# Side-chain replacements in a minibinder against ribosomal-protein-serine acetyltransferase

The target was a ribosomal-protein-serine acetyltransferase from Planctomycetota.

Target sequence: MNKRRNDKIELTDDNIIIRPCRPEDAALICEGVRESMQEMLKWAPWCHPAYSQSDCQFWLDSRYQMWSEGIEYDFVILDAKDSTFLGGCAIDQINRKHNFANLGYWVRTSQEGKGIATATVKLVSRFGFETLGFTRLEIVAAVQNKASQRVAEKVGAAREGIHRNRHVVRDKIYDSVMFSLIPQI

Starting binder sequence: GKEERRREIKEAMKETKTAIAILKELKEYLIEQFEEAKVEEEEVNNVKVVIIKLNALLPQLKRELAAL

Computed backbone of the complex, before any changes:
């Protein structure tokens, strides 16, 4: 697959649009992260209470090259009708030798409970299998994160087991449930 | 003062560009080693990630300079 990023990539189900992150997204993403701070601090190791637009901009300035080099694929989730920022998602922690990756996502707190996460996983996993050629995608959710587990179940991911001490977020250690998706024949 | 801070930022930019050039040479060496099955792709990607992050530091330093 050609590693060069196609800036016209759009994934949609008529309710949401998922597209690659752009440098111009810093204010939207920062606002969403700060609105969602309570949940982000529980599960997102990269988040901190003073998360700033400058932090977001620095991260965004590297996303195009991360994508072009096939190291990480980062997206924003937008409402298809009014372009409201709904959250973010990524295909990351890529193992090229064994051709699998992690699928991560977060939904803005004010937009929870609307099926956005489930729709995102369906769209992004299809892209990961059909366009990027992965043969396995992992969704790894802390045992305490029941919402993320339900999303994995709703998309038909296989529950493979509990990985002990799989995540460390700040000073907390979590067991996590390993879910997997594989391409449909 | 502002003038000393300007000199510091410009020096950091120069040092960042030098580091990028050195790391690009290392990257090319590691690509050759990977093609010969002497290293894993992860080792190449680790250097690529450092280069990418240093490239992103340059516009951040430019913004700091412009704010003075």
């Amino acid at each position: 697959m050609n590693k060069r990023r196609n800036d016209k990539i759009e994934l949609t189900d008529d309710n949401i649009i998922i597209r690659p992150c752009r440098p111009e997204d810093a204010a939207l993403i920062c606002e969403g992260v700060r609105e969602s701070m309570q949940e982000m601090l529980k599960w997102a190791p990269w988040c901190h209470p003073a998360y700033s637009q400058s932090d977001c901009q620095f991260w965004l300035d590297s996303r195009y090259q991360m994508w072009s080099e096939g190291i990480e694929y980062d997206f924003v989730i937008l409402d298809a009708k009014d372009s409201t920022f709904l959250g973010g998602c990524a295909i990351d922690q890529i193992n090229r030798k064994h051709n699998f990756a992690n699928l991560g996502y977060w939904v803005r707190t004010s937009q929870e409970g609307k099926g956005i996460a489930t729709a995102t996983v369906k769209l992004v996993s299809r892209f990961g299998f059909e366009t990027l050629g992965f043969t396995r995608l992992e969704i790894v959710a802390a045992v305490q994160n029941k919402a993320s587990q339900r999303v994995a179940e709703k998309v038909g991911a296989a529950r493979e087991g509990i990985h002990r001490n799989r995540h460390v977020v700040r000073d907390k250690i979590y067991d996590s449930v390993m879910f997997s998706l594989i391409p449909q024949i | 003062g502002k003038e000393e801070r300007r000199r510091e930022i410009k020096e950091a930019m120069k040092e960042t560009k030098t580091a990028i050039a050195i790391l690009k040479e290392l990257k090319e060496y590691l690509i050759e080693q990977f093609e010969e099955a002497k290293v894993e792709e992860e080792e190449v990607n680790n250097v690529k990630v450092v280069i990418i992050k240093l490239n992103a530091l340059l516009p951040q330093l430019k913004r700091e300079l412009a704010a003075l």

All structures and binding outcomes here were predicted, with no experimental measurements behind them.

## 1. Mutant E11A

Binding under E11A was predicted to be preserved. Neither glutamate nor alanine at this position in the binder's first helix kept a steady contact with the target, which probably explains the indifference. The starting design remained the template, the best design so far and the base for the next mutant.

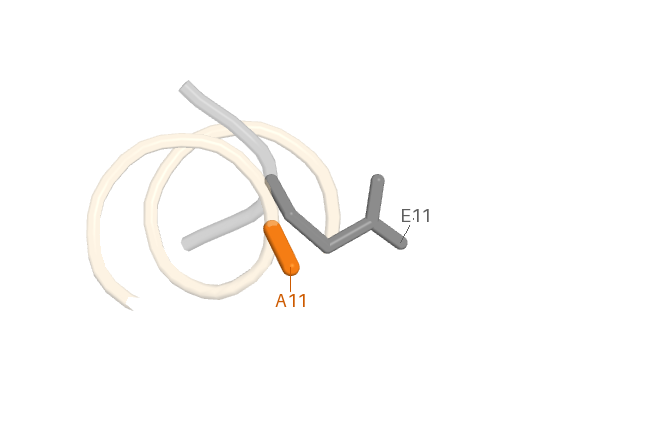
E11A, with no target residue near enough to draw; close-ups show old side chains in gray, new ones in orange and target residues in blue. Only one of the repeated predictions is pictured each time, with dashes for its possible hydrogen bonds; the discussion ignores those that don't recur across predictions.

## 2. Mutant R63Q

With R63Q, the target was expected to be held far more weakly. Arg63, in the binder's second helix, had formed a salt bridge with target Asp61, a pairing that neutral glutamine cannot reproduce. The mutant could not be docked reliably and was set aside.

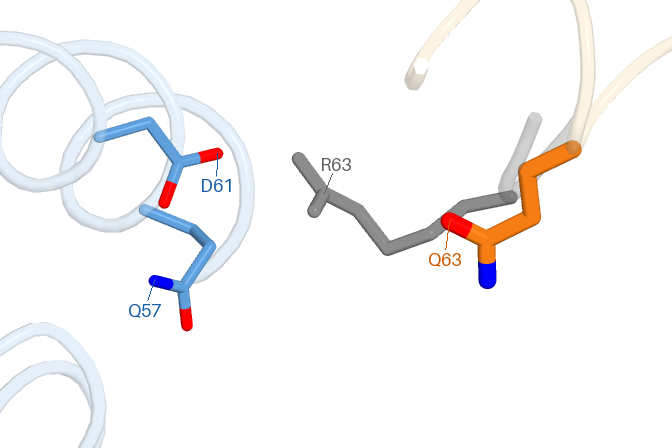
R63Q beside target Gln57 and Asp61.

## 3. Mutant P59K

In the model, P59K appeared to leave the binder better at binding. Pro59, in the second helix, had only grazed target Asp61, whereas lysine lay against that residue and hydrogen-bonded to its backbone. Removing a proline may also have steadied the helix. Although binder Ala56 lost touch with target Ser62, this mutant became the template.

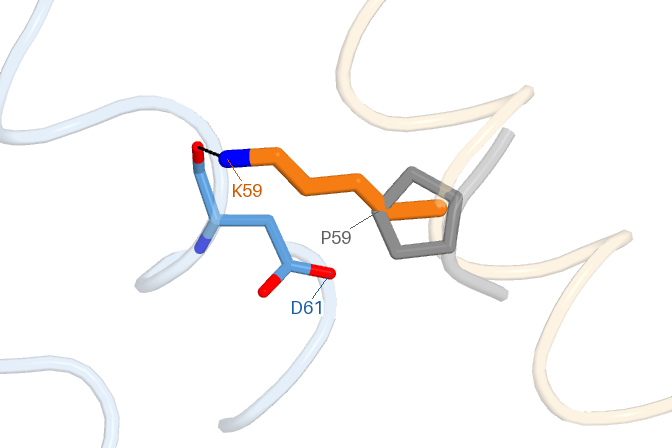
P59K beside target Asp61.

## 4. Mutant A56V

Applied to the new template, A56V disfavored predicted binding. Binder Ala56 had rested against target Phe58 and Asp61, and valine also reached Ser62. However, binder Lys59 no longer lay against target Asp61, and binder Asn55 lost a hydrogen bond to target Gln65. The branched side chain may have crowded a close fit, and alanine was kept.

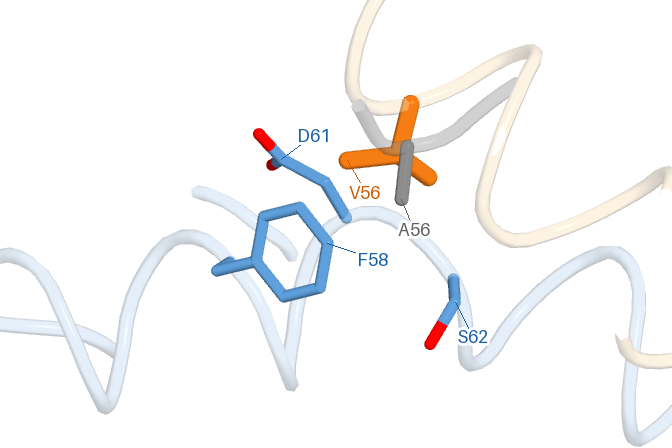
A56V with target Phe58, Asp61 and Ser62.

## 5. Mutant E40F, N45H

For E40F with N45H, the predicted call was reduced binding. Glu40, in a binder loop, had brushed target Lys97, while phenylalanine found no steady partner. In the second helix, His45 met target Ile71 more fully than asparagine had, but binder Glu41 parted from target Arg96, and binder Val49 from target Met66. Neither replacement could be blamed alone, and both were dropped.

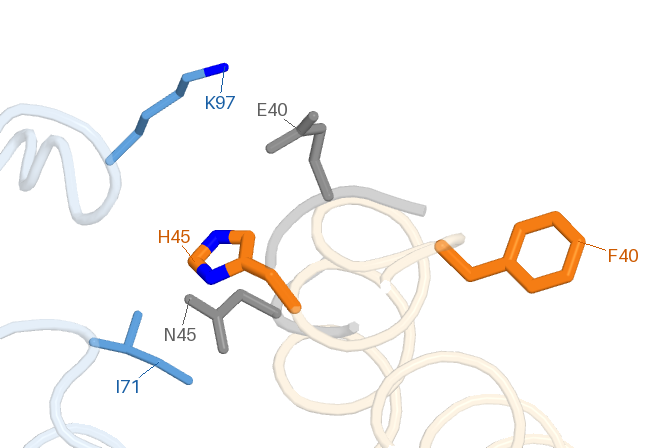
E40F and N45H with target Ile71 and Lys97.

## 6. Mutant V49R, K53I

The V49R, K53I variant was predicted to bind more tightly than the template. Binder Arg49 kept valine's contacts with target Met66 and Ile71 and extended to a salt bridge with Glu72. One helical turn along, Ile53 met Met66 as lysine had, offering methionine a wholly nonpolar partner.

Elsewhere, binder Glu40 formed a salt bridge with target Lys97 and binder Asn45 settled against target Ile71, though the bond from binder Asn55 to target Gln65 disappeared. The credit belonged to the pair, and both replacements entered the template.

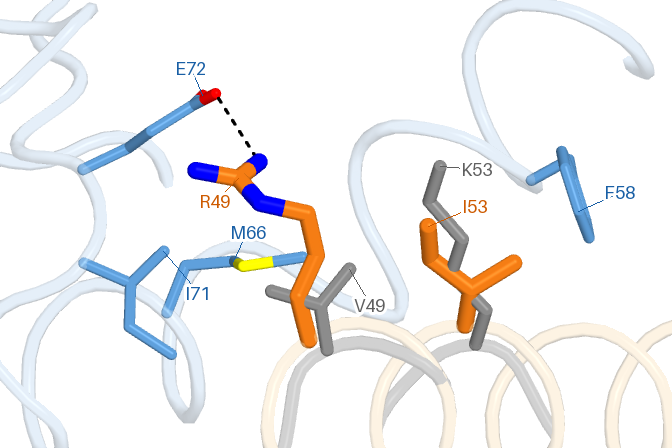
V49R and K53I with target Phe58, Met66, Ile71 and Glu72.

## 7. Mutant R63E

Predicted binding under R63E was severely impaired. Binder Arg63 had leaned on target Gln57 and paired with Asp61; glutamate, carrying the same charge as that aspartate, made no lasting contact. Binder Gln60 also left target Phe58. Binder Lys59 took up a salt bridge with Asp61, but this apparently could not compensate, so arginine stayed.

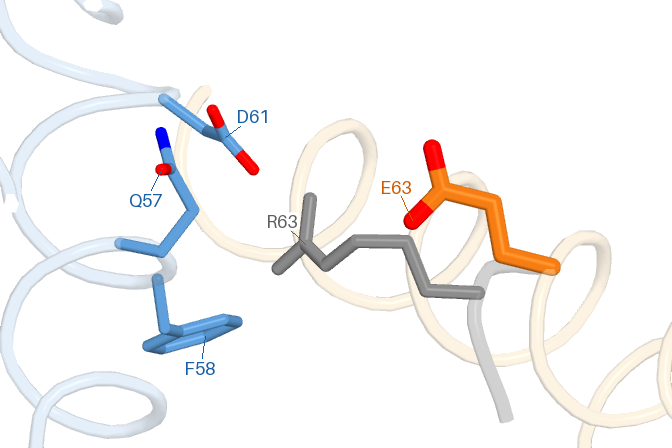
R63E with target Gln57, Phe58 and Asp61.

## 8. Mutant A56S

If A56S were adopted, the target was expected to be held more weakly. Serine kept alanine's contact with target Phe58 and hydrogen-bonded to the backbone of Ser62, but gave up the contact with Asp61. The new bond may not have repaid the cost of burying a hydroxyl, and serine also favors helices less than alanine does. The template was unchanged.

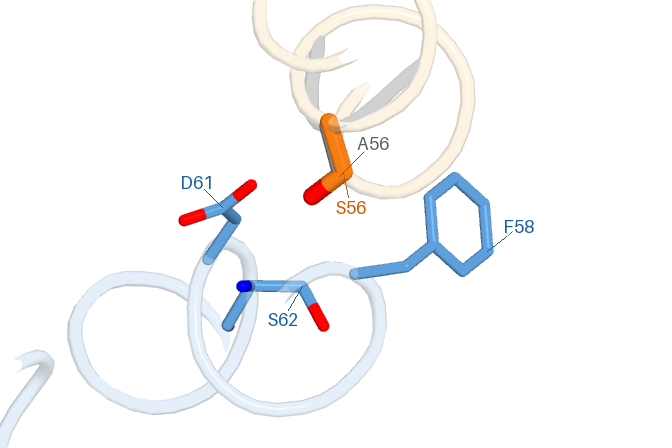
A56S with target Phe58, Asp61 and Ser62.

## 9. Mutant K24E, R49V

In the model, K24E with R49V left the binder much worse at binding. Position 24, in the first helix, had no stable target contact as either lysine or glutamate. Val49 still met target Met66 and Ile71, but the bridge to Glu72 vanished, and binder Glu40 and Glu41 let go of target Lys97 and Arg96. The lost charge pairs plausibly mattered, though K24E could have acted indirectly. Neither replacement was kept.

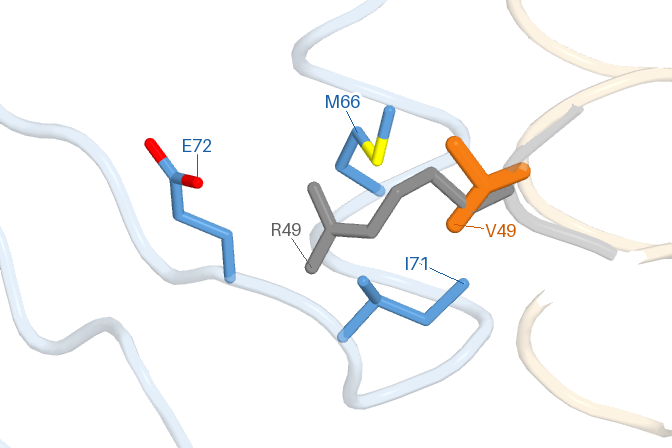
R49V with target Met66, Ile71 and Glu72.

## 10. Mutant R49V, K59A

Applied to the template, R49V with K59A disfavored predicted binding. Valine again fell short of target Glu72, and binder Glu40 again lost target Lys97. Ala59 only skimmed target Asp61, where lysine had lain against it. The result was consistent with a need for long, basic side chains, without separating the two positions. The contacts did not clearly explain why this decline was smaller than the previous one. The template stood.

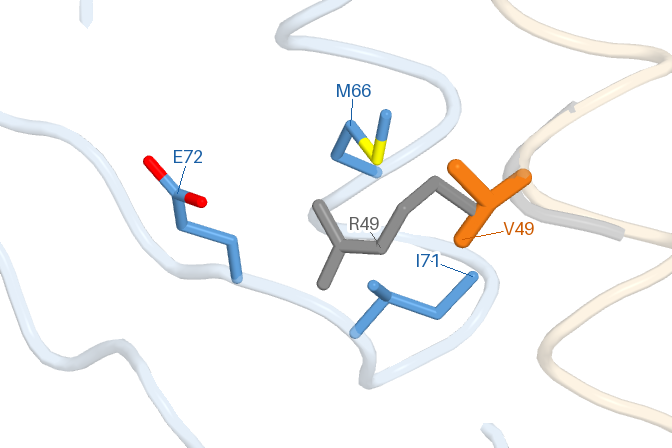
R49V in this mutant, with target Met66, Ile71 and Glu72.

## 11. Mutant I52F, R63I

For I52F with R63I, the predicted call was sharply reduced binding. Binder Ile52 had nestled among target Ser62, Gln65, Met66 and Glu69, where an aromatic ring might not fit, and isoleucine at 63 could not pair with target Asp61. No dependable bound structure emerged, and the mutant was discarded. Because losing Arg63 alone had been so damaging, little could be concluded about Phe52.

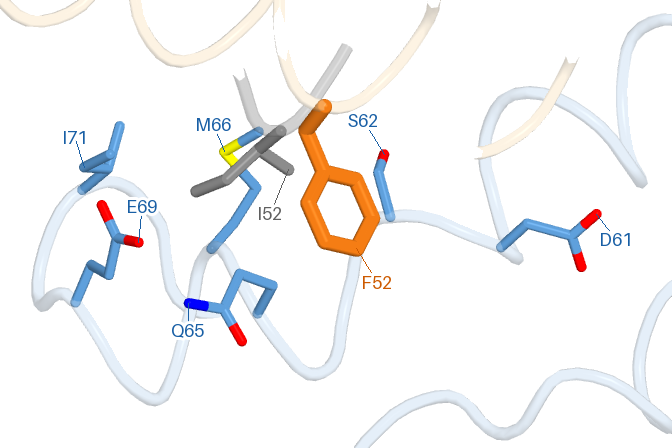
I52F with target Asp61, Ser62, Gln65, Met66, Glu69 and Ile71.

## 12. Mutant Q60H, R63E

The Q60H, R63E variant was predicted to bind far less tightly than the template. Binder His60 lacked glutamine's contact with target Phe58, and Glu63 engaged neither Gln57 nor Asp61 on the target. R63E alone had caused the same losses, so histidine offered no evident rescue, and its own effect stayed unclear. Neither was carried forward.

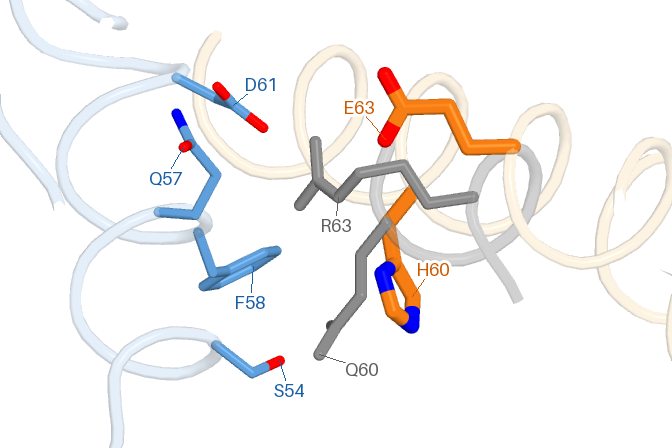
Q60H and R63E with target Ser54, Gln57, Phe58 and Asp61.

## 13. Mutant A56Y

Modelled binding under A56Y was greatly impaired, and the binder could not be placed with any certainty. Alanine's methyl group had fitted against target Phe58 and Asp61. Given the result with valine, tyrosine was probably much too bulky to let the two helices meet. The template kept Ala56.

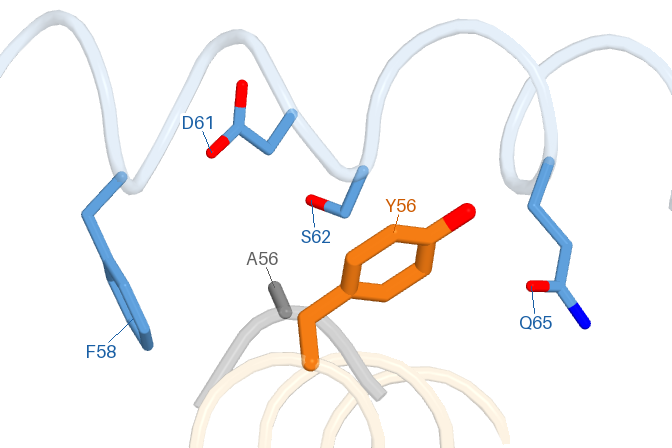
A56Y with target Phe58, Asp61, Ser62 and Gln65.

## 14. Mutant K48N, A56L

With K48N and A56L, the target was expected to be held far more weakly. Binder Lys48 had formed a salt bridge with target Glu69, despite sitting near the like charge of target Lys3. Asparagine removed the basis for both attraction and repulsion, while leucine added bulk where Ala56 had met target Phe58 and Asp61. No trustworthy complex was obtained, and either replacement could have been responsible. Both were rejected.

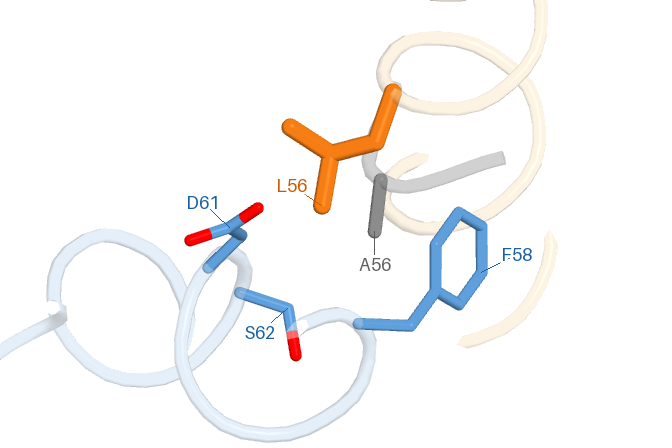
A56L with target Phe58, Asp61 and Ser62.

## 15. Mutant L57I, R63Y

In the model, L57I with R63Y left the binder much worse at binding. Binder Ile57 sat against target Phe58, which leucine had only grazed, but Tyr63 kept neither arginine's contact with target Gln57 nor its bridge to Asp61. As with R63E, binder Lys59 paired with Asp61 and binder Gln60 left Phe58. Losing arginine was the likelier cause, and the template was retained.

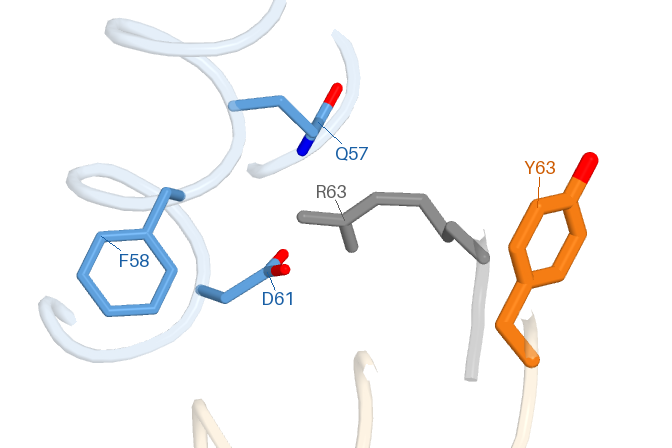
R63Y with target Gln57, Phe58 and Asp61.

## The final design

The best design was mutant 6, which carried P59K, V49R and K53I and was predicted to bind far better than the starting binder, with a confidently modelled interface.

Final binder sequence: GKEERRREIKEAMKETKTAIAILKELKEYLIEQFEEAKVEEEEVNNVKRVIIILNALLKQLKRELAAL

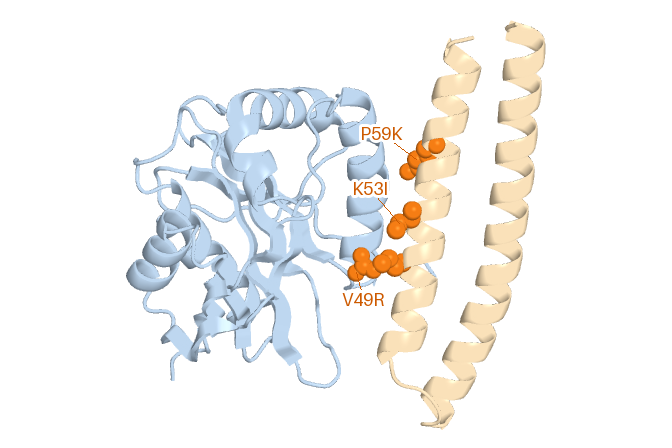
The final complex, with the target in pale blue, the binder in pale orange and side chains that differ from the start as orange spheres.

## What this target wanted from a binder

The predictions favored a second helix with a snug center flanked by long, basic side chains. Binder Arg63, paired with target Asp61, had the strongest support, since every mutant lacking it fared far worse. Lysine at binder position 59 outperformed proline beside the same aspartate. At the other flank, binder Arg49 and Lys48 paired with target Glu72 and Glu69, and binder Glu40 with target Lys97, although none was tested alone.

In the center, the predictions favored small, nonpolar alanine at binder position 56, against target Phe58. Binder Ile52 and Ile53 supplied aliphatic surface for target Met66, while binder Gln60 touched Phe58. The changes to avoid were neutral or acidic residues at position 63, and bulk or a hydroxyl at position 56, even where they added a contact.